# Design review: a nanobody against an RsmG family methyltransferase

The target is an RsmG family class I SAM-dependent methyltransferase from Mycoplasmopsis cynos, or possibly one domain of it: MEKYSKKYELQRLCNENNWDFSLFQKYFDLIEEKNKVMNLTGFSGERLWEEGIFESLIFMLKITENQENKIILDIGAGAGFPSIPYALTRPRNKLVIYEPIQKRVNFLNLVVMNLI

The starting binder is a nanobody (VHH) of 125 residues: QVQLVESGGGSVQAGGSLRLSCAASGKGPVIFAMGWFRQAPGKEREGVAALDGLFGSTYYADSVKGRFTVSLDNAKNTVYLQMNSLKPEDTALYYCAAGIATIYGGPDPDDYDYWGQGTQVTVSA

Residues are numbered sequentially along each chain, not by an antibody scheme. The structures and binding effects described here are a prediction model's estimates, presumably sensible but never measured.

The site centres on a target strand, Lys94 to Glu99, and the helix that follows, Gln102 to Leu115. In the starting design, binder Gly28 and Val30 in CDR1 and Thr102 in CDR3 form backbone hydrogen bonds with the strand. Binder Val30 and Phe32 lay their side chains across both strand and helix. CDR2 reaches target Val112 and a patch formed by Leu23, Leu88 and Arg90, while the framework meets target Met113 and Asn114. Every edit is made to the binder, on the running best.

## 1. Leucine 51 to tyrosine

Leu51 in CDR2 has no consistent contact with the target. With tyrosine in its place, predicted affinity is about the same, and the edit is not kept. Tyr51 reaches target Met113, but the backbone hydrogen bond between binder Gly28 and target Glu99 is lost. The gain and the loss may offset each other.

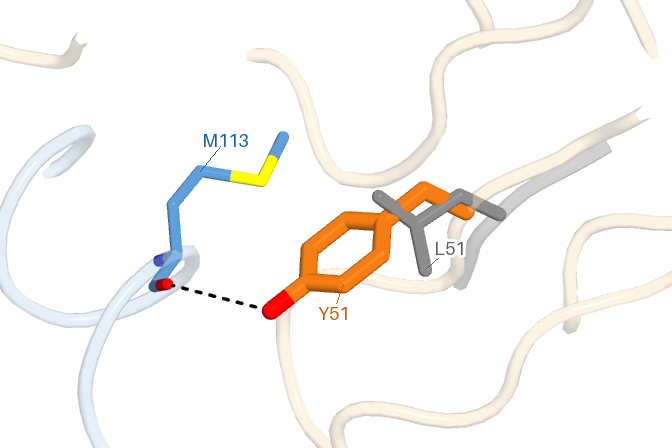
Leucine 51 to tyrosine beside target Met113, with the old side chain in gray, the new one in orange and the target in blue. Throughout, dashed lines are the polar contacts of just the one model drawn; the description keeps to bonds found in a majority of the models.

## 2. Isoleucine 100 to proline

Ile100 in CDR3 rests against Val96 and Tyr98 on the target strand. Proline here is predicted to weaken binding greatly, so the starting design remains the running best. The variant has no reliable placement from which to read contacts. Proline restricts the backbone and lacks an amide hydrogen, so it may distort the stretch that brings binder Thr102 to the strand.

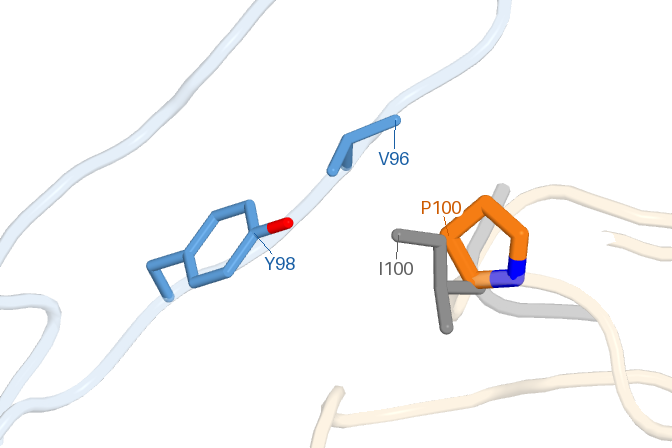
Isoleucine 100 to proline, laid onto the earlier design's pose, with target Val96 and Tyr98.

## 3. Isoleucine 103 to valine

Ile103 in CDR3 lies against target Lys94, and valine shortens it by a carbon. The predicted effect is neutral, and isoleucine stays. Val103 meets the same lysine, suggesting that these two beta-branched side chains behave alike here.

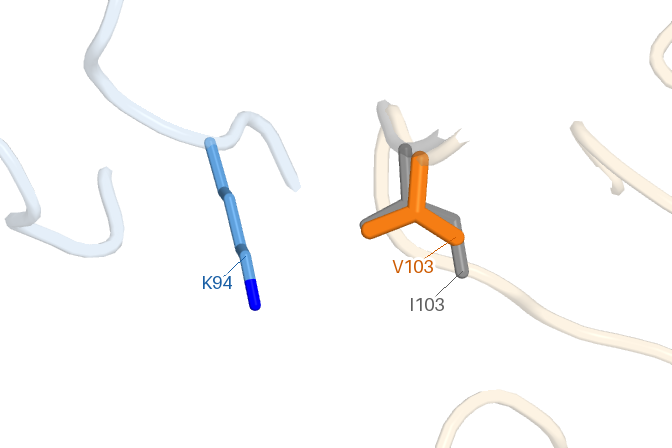
Isoleucine 103 to valine, next to target Lys94.

## 4. Glycine 56 to tyrosine

Gly56 in CDR2 only grazes target Ile116. The tyrosine design comes out level in the prediction and is set aside. Its ring does settle against Ile116, but this added contact, at the very end of the target chain, seems to be worth little.

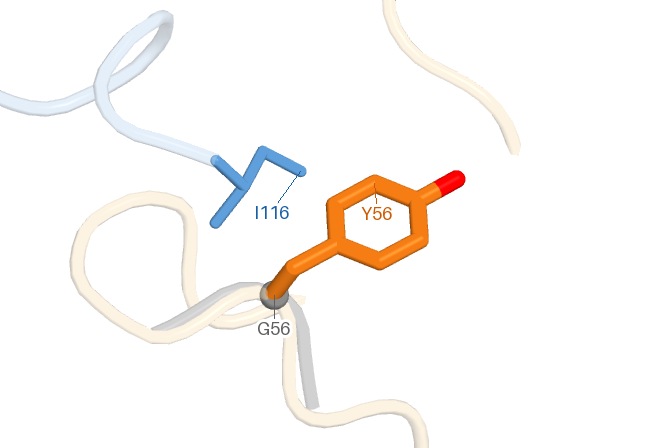
Glycine 56 to tyrosine, with target Ile116.

## 5. Glycine 28 to asparagine and phenylalanine 32 to leucine

Both edits fall in CDR1, where Gly28 shares a backbone hydrogen bond with target Glu99 and Phe32 covers target Ile97 and Val112. Predicted affinity is far lower, and neither edit is carried forward.

The model cannot place this design with confidence. Asparagine may not suit a backbone shape open to glycine, and leucine may underfill the hydrophobic space between strand and helix. Either edit, or both, could be responsible.

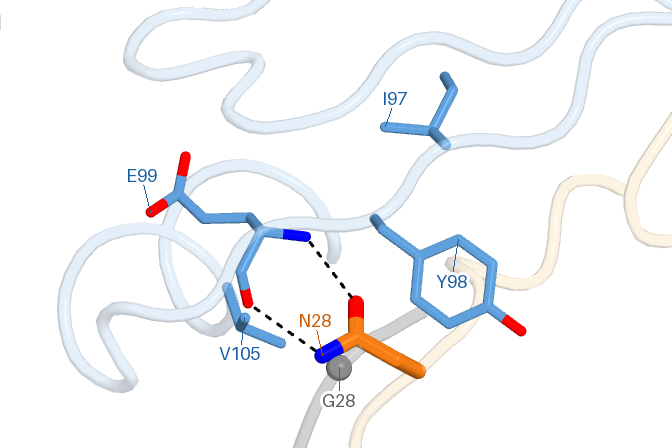
Glycine 28 to asparagine, with target Ile97, Tyr98, Glu99 and Val105.

## 6. Tyrosine 114 to phenylalanine

Binder Tyr114 in CDR3 makes glancing contact with target Tyr98, and the edit removes its hydroxyl. Predicted binding is essentially unchanged, so the running best stands. Phe114 has no persistent target contact, which suggests that the original touch contributes little.

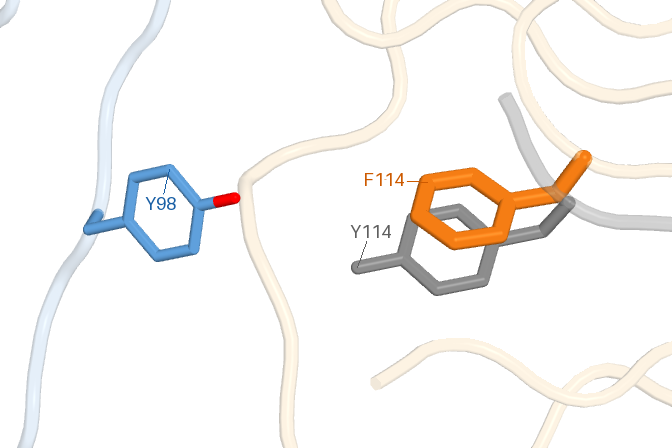
Tyrosine 114 to phenylalanine, near target Tyr98.

## 7. Isoleucine 103 to glycine

This edit removes the CDR3 side chain that leans on target Lys94. The design comes out ahead in the prediction and becomes the running best.

Gly103 only brushes Lys94. Binder Tyr104 now lies against that lysine, and binder Ala101 loses its contact with it. Since valine makes no difference here, the benefit may come from freeing the backbone of a branched residue and letting the loop settle differently.

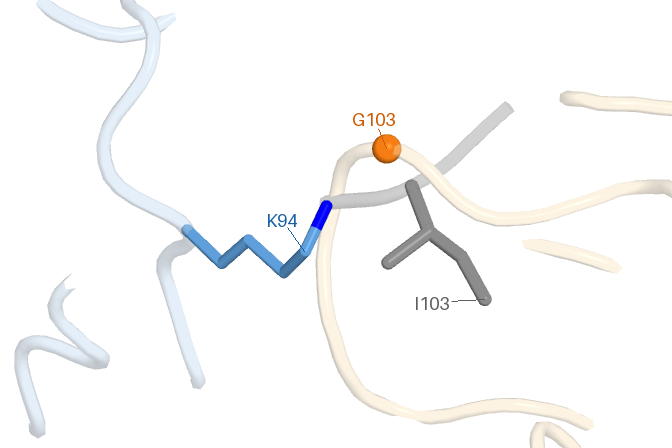
Isoleucine 103 to glycine, beside target Lys94.

## 8. Alanine 33 to glycine and glycine 105 to arginine

Neither Ala33 in CDR1 nor Gly105 in CDR3 is in regular contact with the target. Together the edits are predicted to strengthen binding, and both join the running best.

The new residues make no lasting target contact either, though binder Ala101 replaces Tyr104 against target Lys94. The contacts do not explain the gain. An indirect effect on loop shape is possible, and neither edit can be credited alone.

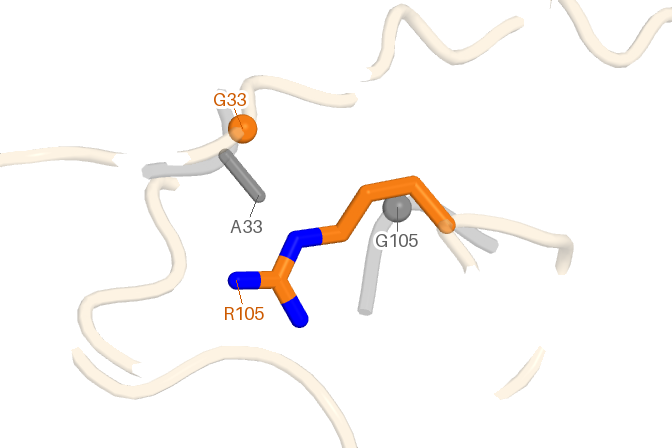
Alanine 33 to glycine and glycine 105 to arginine, with no target residue close enough to draw.

## 9. Glycine 28 to alanine and leucine 54 to serine

Gly28 in CDR1 pairs with the backbone of target Glu99, while Leu54 in CDR2 sits against target Val112. This design underperforms by a wide margin in silico, and both edits are dropped.

Ala28 touches target Tyr98 but loses the bond to Glu99. Ser54 trades the hydrophobic contact for a backbone hydrogen bond to target Arg90, and binder Phe55 comes away from target Leu23, Leu88 and Arg90. As in design 5, a large predicted loss accompanies replacing Gly28, which hints that glycine matters there, although a second edit clouds each case.

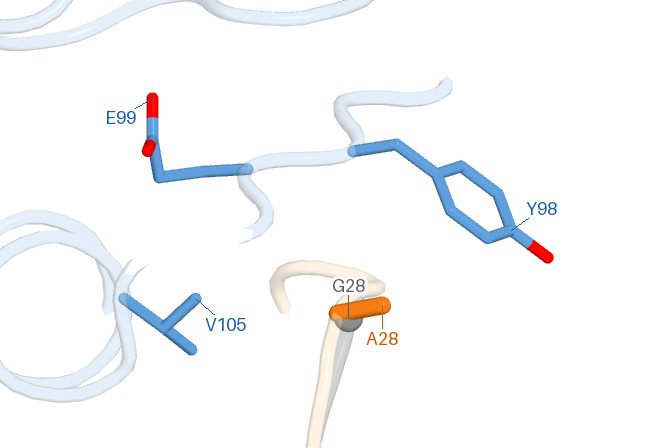
Glycine 28 to alanine, with target Tyr98, Glu99 and Val105.

## 10. Glycine 33 to alanine and glycine 103 to valine

In the running best, neither Gly33 in CDR1 nor Gly103 in CDR3 holds a stable target contact. The predicted effect of giving both a side chain is negative, so the glycines stay.

Ala33 skims target Met113, and Val103 meets target Lys94. Binder Asn74 gains contact with target Leu110 but loses its hydrogen bond to the Met113 backbone. The result fits the preference for glycine at 103 seen in design 7, though restoring Ala33 may also contribute.

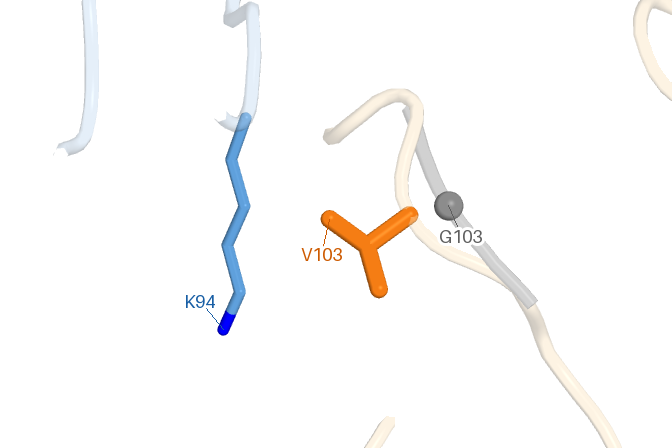
Glycine 103 to valine, next to target Lys94.

## 11. Proline 29 to phenylalanine

Pro29 lies against target Tyr98, between the CDR1 residues that hydrogen-bond to the strand. Predicted affinity is higher with phenylalanine, and this design becomes the running best.

Phe29 spans target Val96 and Tyr98, whose side chains project from the same face of the strand. The larger ring probably covers that hydrophobic surface more fully. The gain comes despite the loss of the hydrogen bond from binder Asn74 to the backbone of target Met113.

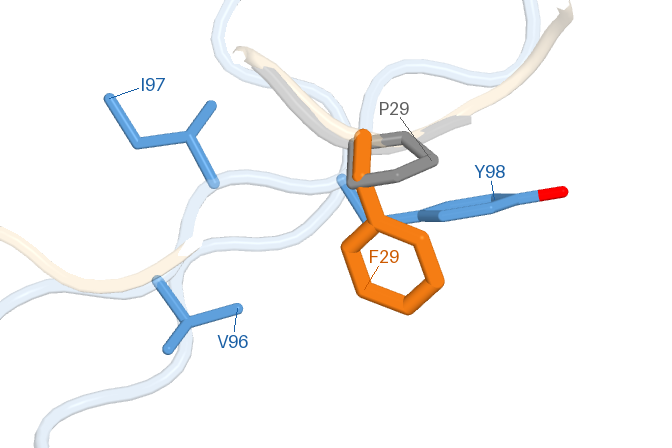
Proline 29 to phenylalanine, along target Val96, Ile97 and Tyr98.

## 12. Proline 107 to aspartate

Pro107 in CDR3 has no sustained contact with the target. Aspartate leaves predicted affinity about where it is, and the edit is not adopted. Asp107 also stays clear of the interface, which probably explains why its charge matters so little.

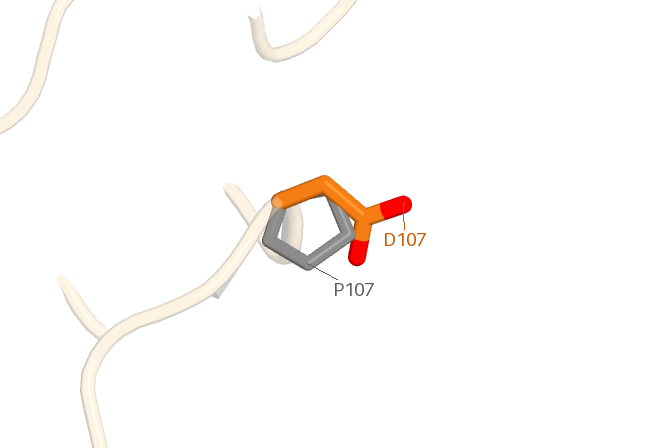
Proline 107 to aspartate, with no target residue near enough to show.

## 13. Glycine 53 to tyrosine

Gly53 in CDR2 lightly touches target Val112 and Ile116. The tyrosine design outperforms the running best in silico and takes its place.

Tyr53 lies across target Val112 and Met113, and binder Asn74 gains contact with Met113 too. The ring likely fills space that glycine leaves open over the hydrophobic end of the helix.

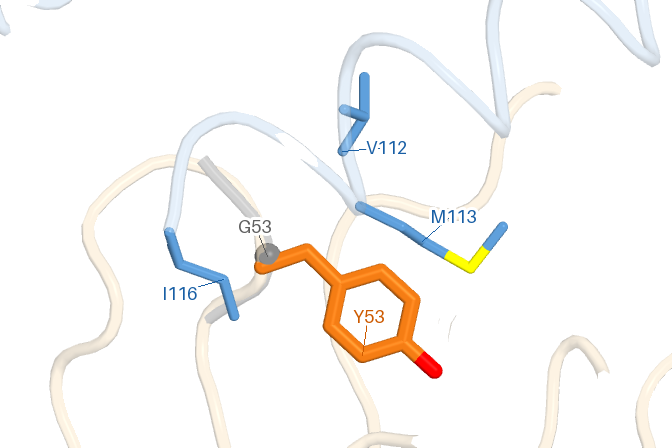
Glycine 53 to tyrosine, with target Val112, Met113 and Ile116.

## 14. Phenylalanine 55 to tyrosine

Phe55 in CDR2 nestles against target Leu23, Leu88 and Arg90. Adding a hydroxyl has no clear predicted effect, and phenylalanine is retained.

Tyr55 keeps only the Arg90 contact. Binder Leu54 also parts from target Val112, and binder Ala101 from target Lys94. The hydroxyl may sit poorly near the target's leucines, but the lost contacts appear to cost little.

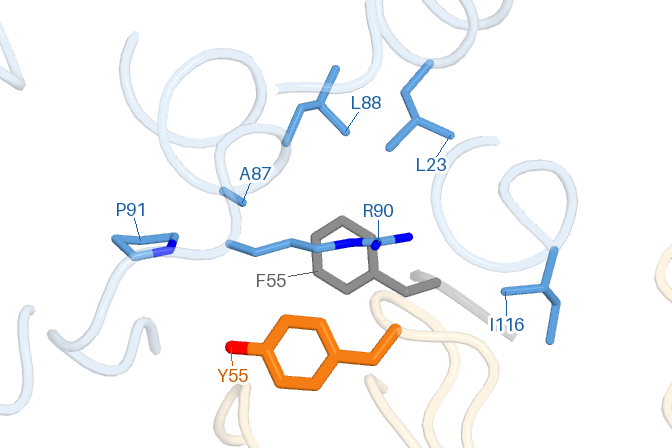
Phenylalanine 55 to tyrosine, among target residues including Leu23, Leu88 and Arg90.

## 15. Leucine 54 to tryptophan

Leu54 in CDR2 contacts target Val112, and tryptophan is much bulkier. The design comes out behind in the prediction, so leucine stays.

Trp54 reaches target Ala87, Leu88, Val112 and Leu115 and hydrogen-bonds to the Ala87 backbone. Meanwhile binder Phe55 loses target Leu23 and Leu88, and binder Ala101 loses target Lys94. Design 14 tolerates those same losses, so the contacts alone do not account for the result. Accommodating the large ring may strain the loop.

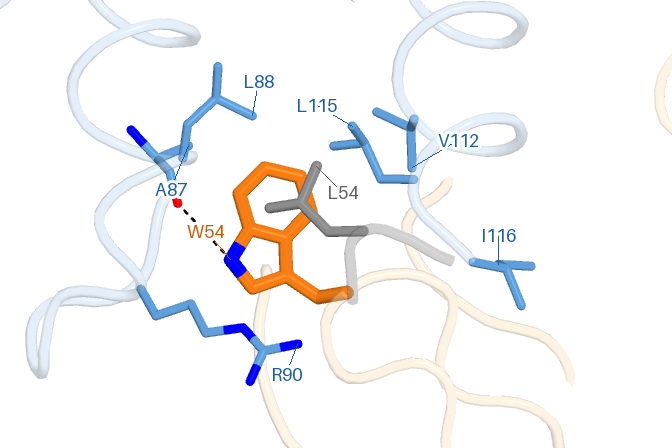
Leucine 54 to tryptophan, with target Ala87, Leu88, Arg90, Val112, Leu115 and Ile116.

## 16. Isoleucine 100 to phenylalanine

In the running best, Ile100 in CDR3 rests on target Val96. Phenylalanine performs about equally in silico and is not kept. Its ring makes only faint contact with target Leu95, Val96 and Ile97. Close packing here thus seems dispensable, which supports a backbone explanation for the effect of proline in design 2.

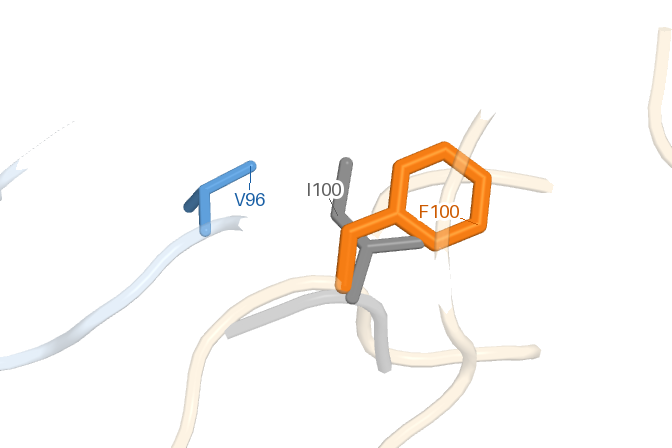
Isoleucine 100 to phenylalanine, beside target Val96.

## 17. Phenylalanine 55 to threonine

A small polar residue replaces the CDR2 ring that touches target Leu23, Leu88 and Arg90. Predicted affinity holds roughly steady, and the running best is unchanged.

Like tyrosine, Thr55 retains only Arg90, and binder Leu54 and Ala101 again lose target Val112 and Lys94, respectively. With two such different replacements tolerated, covering the target's leucine patch appears optional.

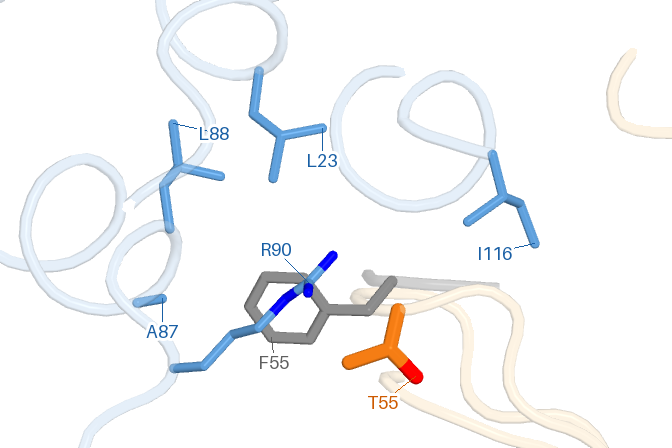
Phenylalanine 55 to threonine, with target Leu23, Ala87, Leu88, Arg90 and Ile116.

## 18. Phenylalanine 29 to tyrosine

Phe29 in CDR1 covers target Val96 and Tyr98. The prediction puts tyrosine on a par with it, and phenylalanine remains. Tyr29 touches the same residues, suggesting that the ring does the work and the hydroxyl is simply tolerated.

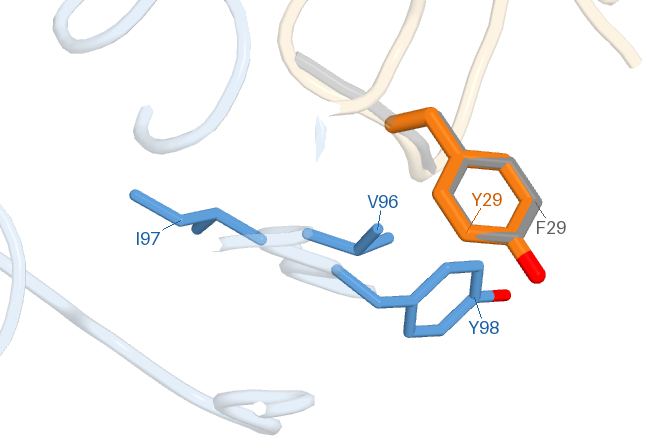
Phenylalanine 29 to tyrosine, along target Val96, Ile97 and Tyr98.

## The best design

Design 13 is the best overall: QVQLVESGGGSVQAGGSLRLSCAASGKGFVIFGMGWFRQAPGKEREGVAALDYLFGSTYYADSVKGRFTVSLDNAKNTVYLQMNSLKPEDTALYYCAAGIATGYRGPDPDDYDYWGQGTQVTVSA

It carries proline 29 to phenylalanine, alanine 33 to glycine, glycine 53 to tyrosine, isoleucine 103 to glycine and glycine 105 to arginine. Its predicted affinity is far higher than that of the starting design, and its interface is modelled with confidence.

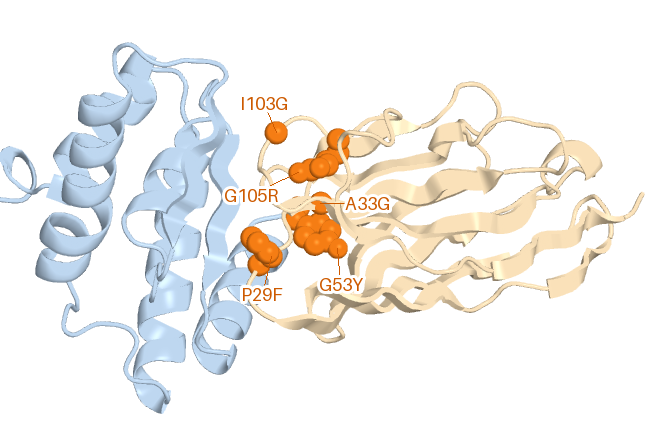
The whole final complex, with the target in pale blue, the binder in pale orange and the side chains that differ from the start as orange spheres.

## What this target wants from a binder

The predictions favor a binder that holds the target strand through backbone hydrogen bonds: binder Gly28 to target Glu99, Val30 to Ile97, and Thr102 to Leu95. The backbones of binder Gly26 and Ile31 add bonds to Gln102 and Asn109 on the target helix. Hydrophobic binder Val30 and Phe32 cover target Ile97, Leu108 and Val112, while framework Leu72, Asn74 and Asn77 gather around target Met113. These roles come from the modelled structure, since none of these residues is edited alone.

On that base, the predictions reward aromatic rings over the central hydrophobic surfaces: phenylalanine or tyrosine at binder position 29 against target Val96 and Tyr98, and tyrosine at binder position 53 against target Val112 and Met113. They prefer glycine to a branched side chain at binder position 103, and support Gly33 and Arg105 as a pair. Binder position 55 is permissive, and the edits tried at 51, 56, 107 and 114 make little difference.

The predictions argue against proline at binder position 100 and tryptophan at 54. They also favor keeping binder Gly28, Phe32 and a medium-sized hydrophobic residue like Leu54, although the evidence against a larger residue at 28 or a smaller one at 32 or 54 comes only from paired edits. Added contact alone does not ensure higher predicted affinity, and seems most useful where it covers the strand or helix while leaving the backbone pairing with the strand intact.